The binder covers a patch of the small ribosomal subunit protein bS16, from an unclassified Candidatus Omnitrophota bacterium, where strands, loops and a helix meet. This surface mixes basic side chains with prolines and other nonpolar groups. The binder is a 75-residue helical miniprotein that faces it mainly with its fourth helix.

Target sequence: MAAVIRLKRLGTKKKPHQRIIVIDSHKGRDMKAIEELGFYDPTKTPAFGNLKKERILHWIKMGAKPSPAVANIFRKSGII

Starting binder sequence: SPEEDAEVERIVEEAIRDLTPDELQAIRDAGIDLDEVQRLAVRSARRVVRRGRDLADAEDQAMLILMEIVARARQ

All structures are predicted, and each effect comes from comparing computed interface scores, not from measurement. Every variant is built on and compared with the working design, the best one up to that point.

## Variant 1: D18N

D18N, in the binder's first helix, makes the design less likely to bind, by the model. Asp18 only grazes the target's Arg9, yet with the neutral asparagine the binder cannot be placed reliably. So faint a contact does not explain the result, and the starting design is retained.

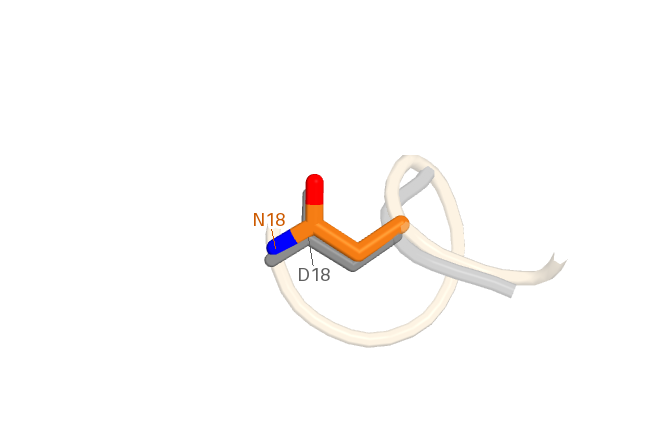
D18N, laid onto the earlier design's pose, with the old side chain gray and the new one orange; target residues, blue in the close-ups, are too distant to be drawn here. These views use one predicted model apiece and draw its polar contacts as dashes; the description keeps to bonds found in a majority of the models.

## Variant 2: M67A

With M67A, in the fourth helix, the modelled interface improves greatly. Methionine lies against the target's Gln18 and Pro42, whereas alanine touches only Pro42. The backbone of binder Ala56 also gains a hydrogen bond to the target's Arg6, suggesting that the smaller side chain lets the helix settle more closely. This becomes the working design.

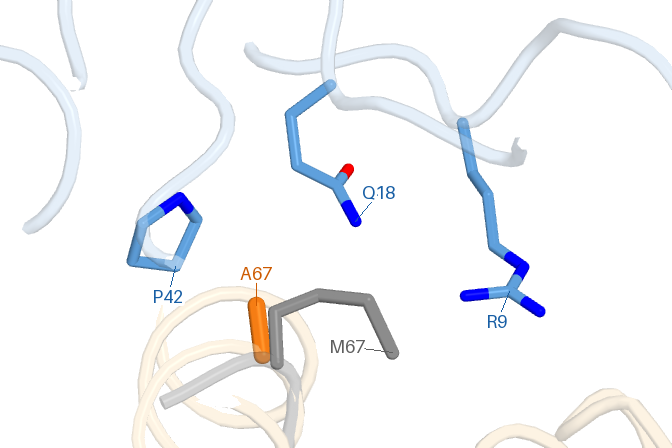
M67A with target residues Arg9, Gln18 and Pro42.

## Variant 3: D57H

D57H, also in the fourth helix, is far inferior by the score and is dropped. Aspartate rests against the target's Ser67 and Pro68, while histidine leaves the binding mode uncertain. The ring may be too bulky for this spot, or the negative charge may be missed.

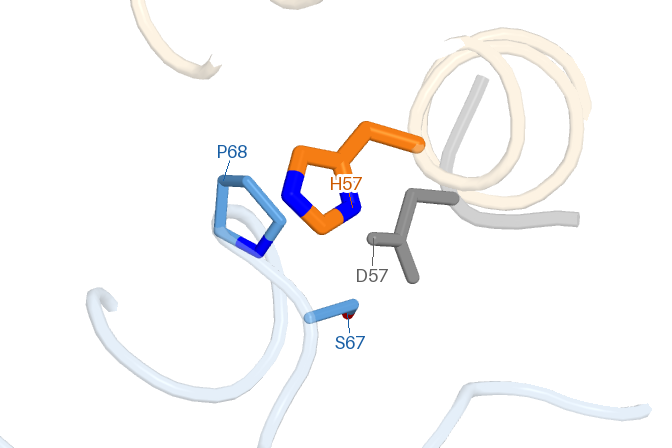
D57H beside the target's Ser67 and Pro68.

## Variant 4: D18N

Repeated on the Ala67 background, D18N leaves the score essentially unchanged and is not adopted. Binder residue 18 now hydrogen-bonds to the target's Arg9 through its backbone, which aspartate and asparagine can do equally well. The same change can thus fare differently in different backgrounds.

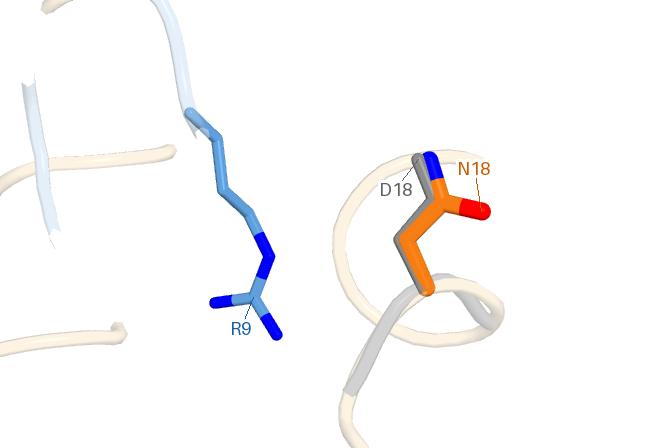
D18N with the target's Arg9.

## Variant 5: E23K, L64F and E68F

E23K in the second helix, with L64F and E68F in the fourth, makes the binder far less likely to bind, by the model. No dependable pose emerges. In the working design, Glu23 pairs with the target's Arg9, and Leu64 nestles against its Tyr40, Ala69 and Ile73. Binder Glu68 hydrogen-bonds to Tyr40, touches Pro42 and forms a salt bridge with Lys76. The variant removes the acidic partner from both salt bridges and adds two large rings, so no single cause can be assigned.

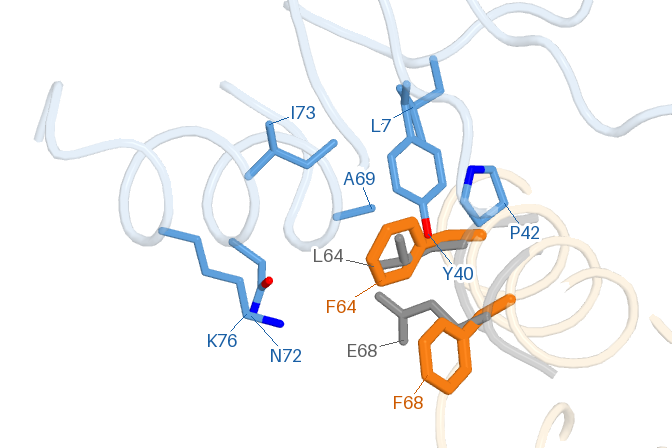
L64F and E68F among target residues including Tyr40, Pro42, Ala69, Ile73 and Lys76.

## Variant 6: D57Y, Q61L and A71L

Under D57Y, Q61L and A71L, all in the fourth helix, the modelled interface deteriorates sharply. Before the changes, Asp57 meets the target's Ser67 and Pro68, Gln61 brushes its Pro68 and Ala69, and Ala71 sits against its Pro42 and Thr43. Afterwards the placement is unreliable. Crowding at binder positions 57 and 71 is plausible, but the three effects cannot be separated.

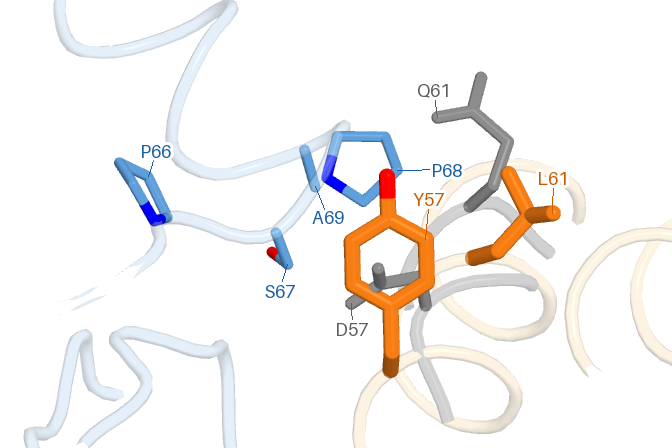
D57Y and Q61L near the target's Pro66, Ser67, Pro68 and Ala69.

## Variant 7: E68R

The fourth-helix change E68R is inferior by the score. Arginine finds a hydrogen bond to the target's Asn72 but gives up the glutamate's contacts with Tyr40, Pro42 and Lys76. It also places a positive charge near that lysine, probably turning attraction into repulsion. Glu68 stays in the binder.

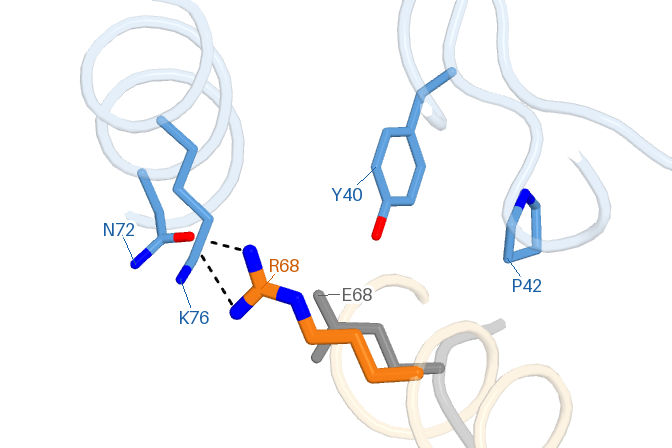
E68R with the target's Tyr40, Pro42, Asn72 and Lys76.

## Variant 8: A67Y, A71E and R74E

Combining A67Y, A71E and R74E, toward the end of the fourth helix, gives a design far less likely to bind, by the model. Both alanines lie against the target's Pro42, and Ala71 also meets Thr43, which binder Arg74 only skims. The variant has no trustworthy pose. Tyrosine and glutamate may overfill the space the alanines occupy, although neither is tested alone.

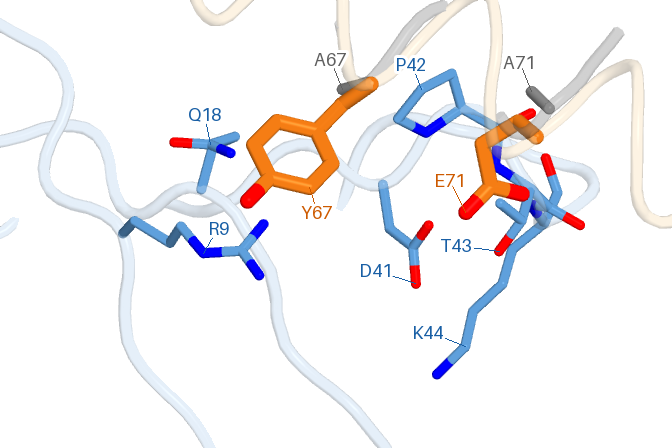
A71E and A67Y, laid onto the earlier design's pose, near target residues including Gln18, Asp41, Pro42 and Thr43.

## Variant 9: D18N, Q61E and R74L

When D18N in the first helix joins Q61E and R74L in the fourth, the modelled interface improves. Asn18 preserves the backbone hydrogen bond to the target's Arg9, and Glu61 stays at the fringe of its Pro68 and Ala69. Leu74 makes real contact with the target's Thr43, where arginine hardly did. A nonpolar side chain could suit the threonine's methyl group, but the gain belongs to the set. All three changes enter the working design.

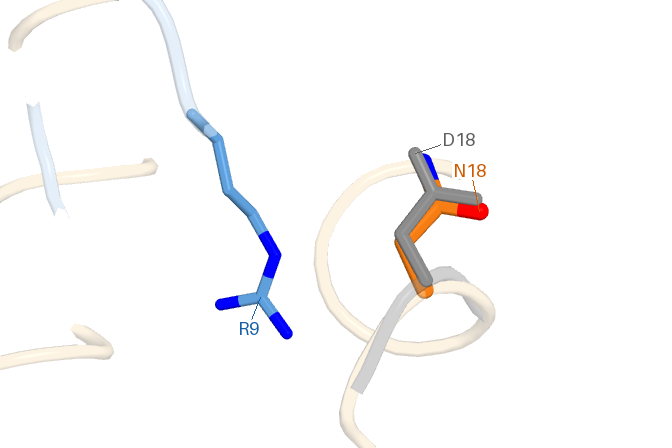
D18N and the target's Arg9.

## Variant 10: T20W

T20W, in the loop after the binder's first helix, is inferior by the score and is discarded. Tryptophan keeps the threonine's contacts with the target's Lys13 and Pro16 and adds Thr12, but binder Leu74 loses its contact with Thr43. The large ring may shift the binder, gaining surface in one place at the expense of another.

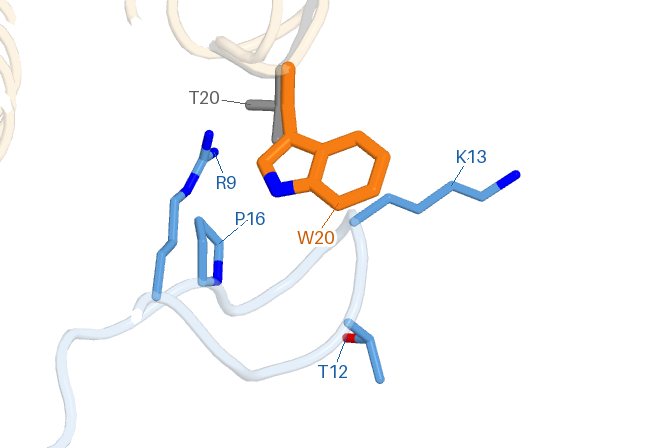
T20W with the target's Arg9, Thr12, Lys13 and Pro16.

## Variant 11: T20E, D60R and E68W

The loop change T20E, with D60R and E68W in the fourth helix, makes the modelled interface deteriorate severely. The model cannot settle on an arrangement. In the working design, Asp60 forms a salt bridge with the target's Arg6 and hydrogen bonds with its Ser67 and Leu7 backbone. Arginine is poorly suited to inherit these roles. However, tryptophan also removes the acid facing the target's Lys76, and glutamate replaces the threonine against its Lys13 and Pro16, so the cause remains open.

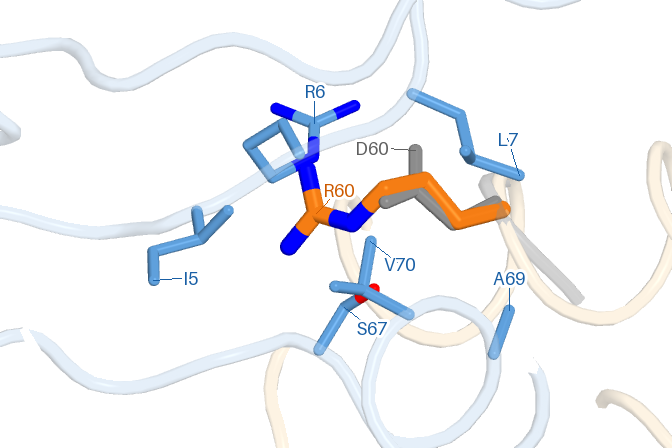
D60R, laid onto the earlier design's pose, among target residues including Arg6, Leu7 and Ser67.

## Variant 12: V48I, D57Q and M63Q

With V48I in the third helix and D57Q and M63Q in the fourth, the binder is less likely to bind, by the model. Ile48 still touches the target's Pro68, and Gln57 its Ser67 and Pro68. Binder position 63 trades methionine's nonpolar contact with the target's Leu7 for a hydrogen bond to Gln18, while binder Arg53 moves away from the target's Lys65. Uncovering Leu7 may be costly, though no change is isolated and none is kept.

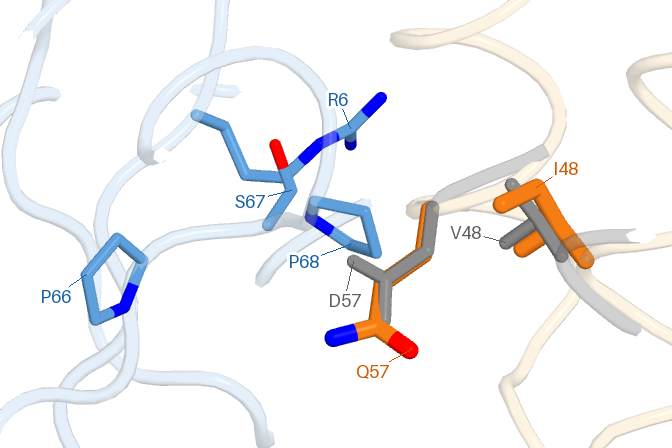
D57Q and V48I with the target's Arg6, Pro66, Ser67 and Pro68.

## Variant 13: E59N

After E59N, in the fourth helix, the modelled interface deteriorates. Glutamate forms a salt bridge with the target's Arg6, whereas asparagine holds no consistent contact. Binder Asp54 pairs with Arg6 instead, but binder Arg53 loses its contact with the target's Lys65 and its hydrogen bond to the Pro66 backbone. The substitute bridge apparently does not compensate, and Glu59 stays.

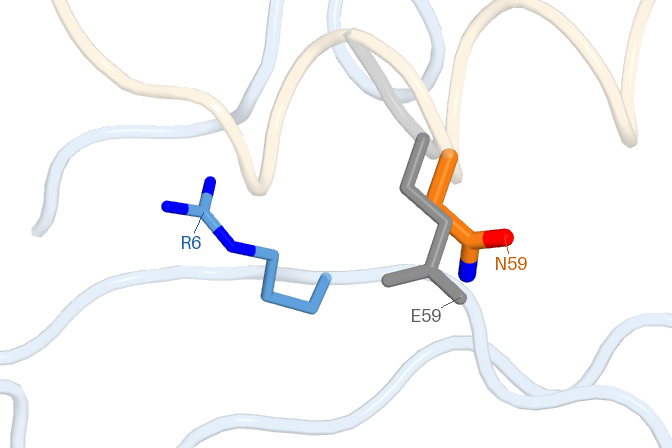
E59N and the target's Arg6.

## Variant 14: E61L

E61L, in the fourth helix, proves far inferior by the score. Leucine makes firmer contact with the target's Ala69 than glutamate does, yet binder Asn18 and Glu23 both lose their bonds to the target's Arg9. The added nonpolar contact may draw the binder out of position, though the local contacts alone do not explain so large a loss.

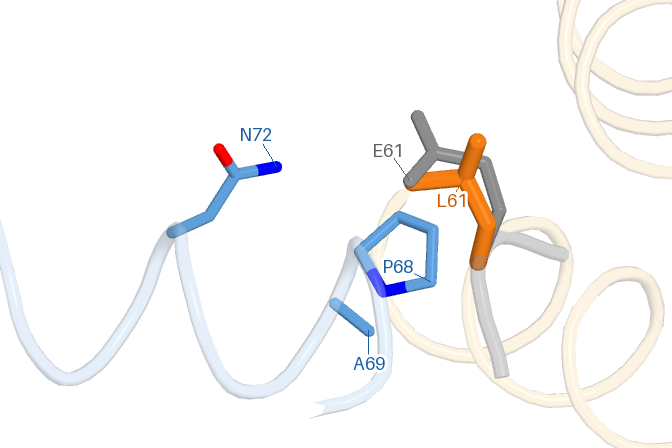
E61L beside the target's Pro68, Ala69 and Asn72.

## Variant 15: E61Q

Restoring glutamine with E61Q makes no appreciable difference to the score, and the working design keeps Glu61. Both side chains only graze the target's Pro68 and Ala69, so this position seems to favor polarity without needing charge. With D18N also neutral in variant 4, R74L becomes the likeliest source of the gain in variant 9, although it is never tried alone.

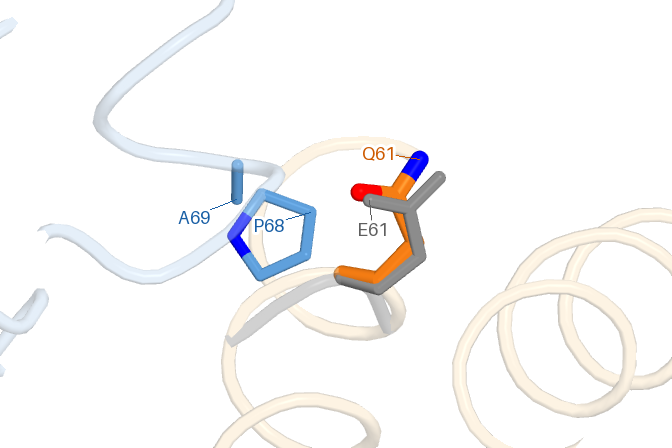
E61Q beside the target's Pro68 and Ala69.

## Variant 16: E68K

By the model, E68K makes the binder much less likely to bind. Lysine has only glancing contact with the target's Tyr40 and Asn72, and the hydrogen bond to Tyr40, the contact with Pro42 and the bridge to Lys76 all disappear. Together with E68R, this suggests that the site favors an acid able to engage both the tyrosine and the lysine.

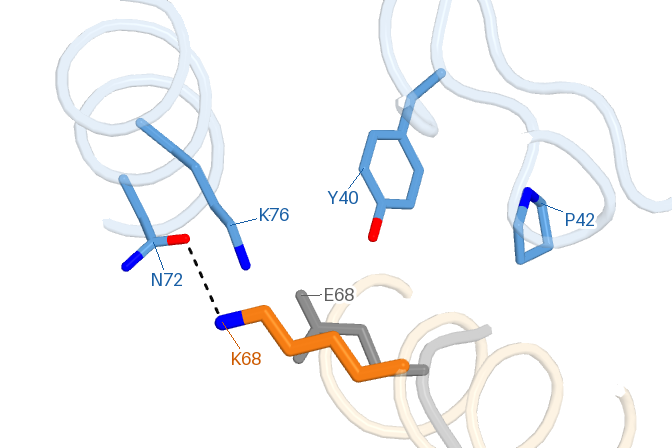
E68K with the target's Tyr40, Pro42, Asn72 and Lys76.

## Variant 17: L19F, D60N and L64P

L19F in the first loop, combined with D60N and L64P in the fourth helix, is greatly inferior by the score. The pose becomes indeterminate. Leu19 has only marginal contact with the target's Arg9, but Asp60 is closely tied to its Arg6, Leu7 and Ser67, and Leu64 covers its Tyr40, Ala69, Asn72 and Ile73. Asparagine cannot form the salt bridge and proline tends to break helices, so either could contribute.

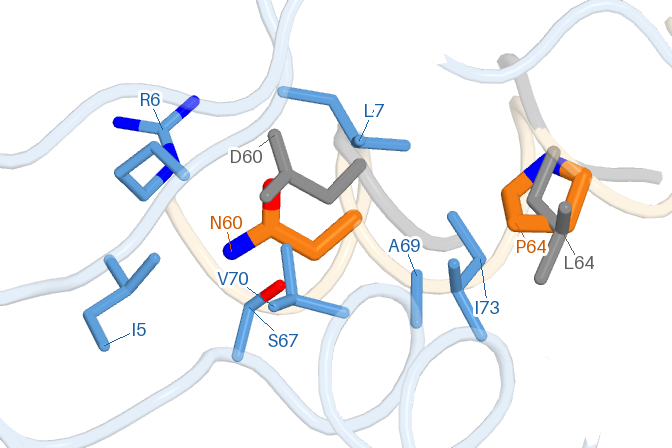
D60N and L64P, laid onto the earlier design's pose, near target residues including Arg6, Leu7, Ser67, Ala69 and Ile73.

## Variant 18: A71G

The modelled interface deteriorates with A71G, in the fourth helix. Alanine rests on the target's Pro42 and Thr43, while glycine scarcely reaches Pro42. Binder Met63 and Ala67 gain contacts with the target's Gln18 and Tyr40, respectively, but binder Glu68 loses its hydrogen bond to Tyr40 and its contact with Pro42. The alanine methyl probably both fills space and steadies the helix, and it is retained.

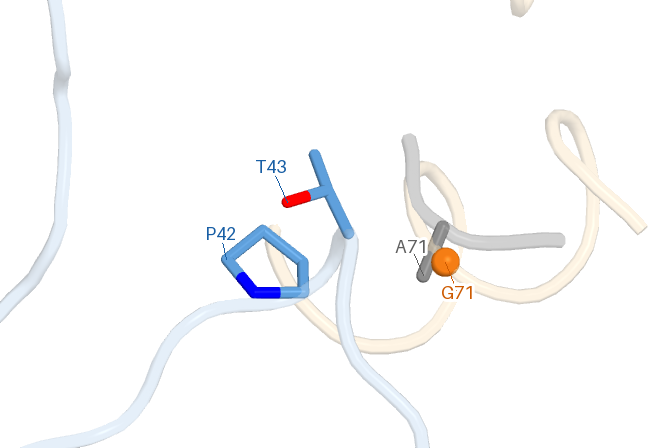
A71G with the target's Pro42 and Thr43.

## The resulting design and the target's preferences

The best design overall is variant 9, carrying D18N, Q61E, M67A and R74L. It is far superior to the start by the score, and its interface is predicted with confidence.

Final binder sequence: SPEEDAEVERIVEEAIRNLTPDELQAIRDAGIDLDEVQRLAVRSARRVVRRGRDLADAEDEAMLILAEIVARALQ

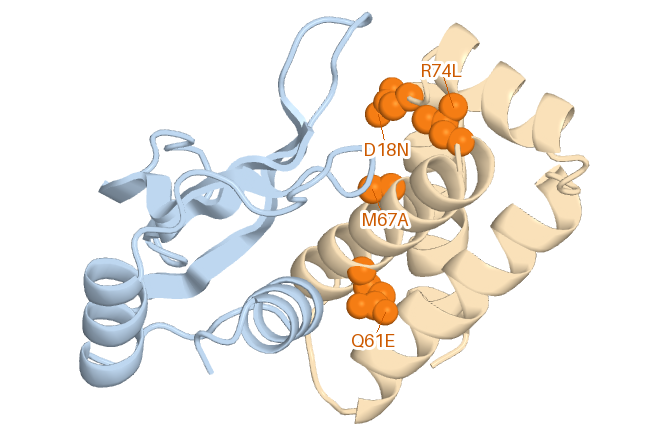
The whole final complex, with the target pale blue, the binder pale orange and the side chains that differ from the start as orange spheres.

The predictions favor a helix that presents acids to the target's basic residues: Glu59 and Asp60 to Arg6, and Glu68 to Lys76 and the Tyr40 hydroxyl. From the second helix, Glu23 pairs with the target's Arg9. Between the acids, binder Met63 and Leu64 supply nonpolar cover for the target's Leu7, Tyr40, Ala69 and Ile73. Support for binder positions 23, 60, 63 and 64 rests on their contacts and on combined changes only.

Over the target's Pro42 and Thr43, the model prefers alanine at binder positions 67 and 71, and probably leucine at 74. Beside the target's Ser67 and Pro68, it favors aspartate at binder position 57 and a polar side chain at 61. The predictions argue against a positive charge at binder position 68, loss of the acid at 59, large rings at 20 or 57, leucine at 61 and glycine at 71. On this surface, a new contact is not expected to help if it displaces established ones elsewhere.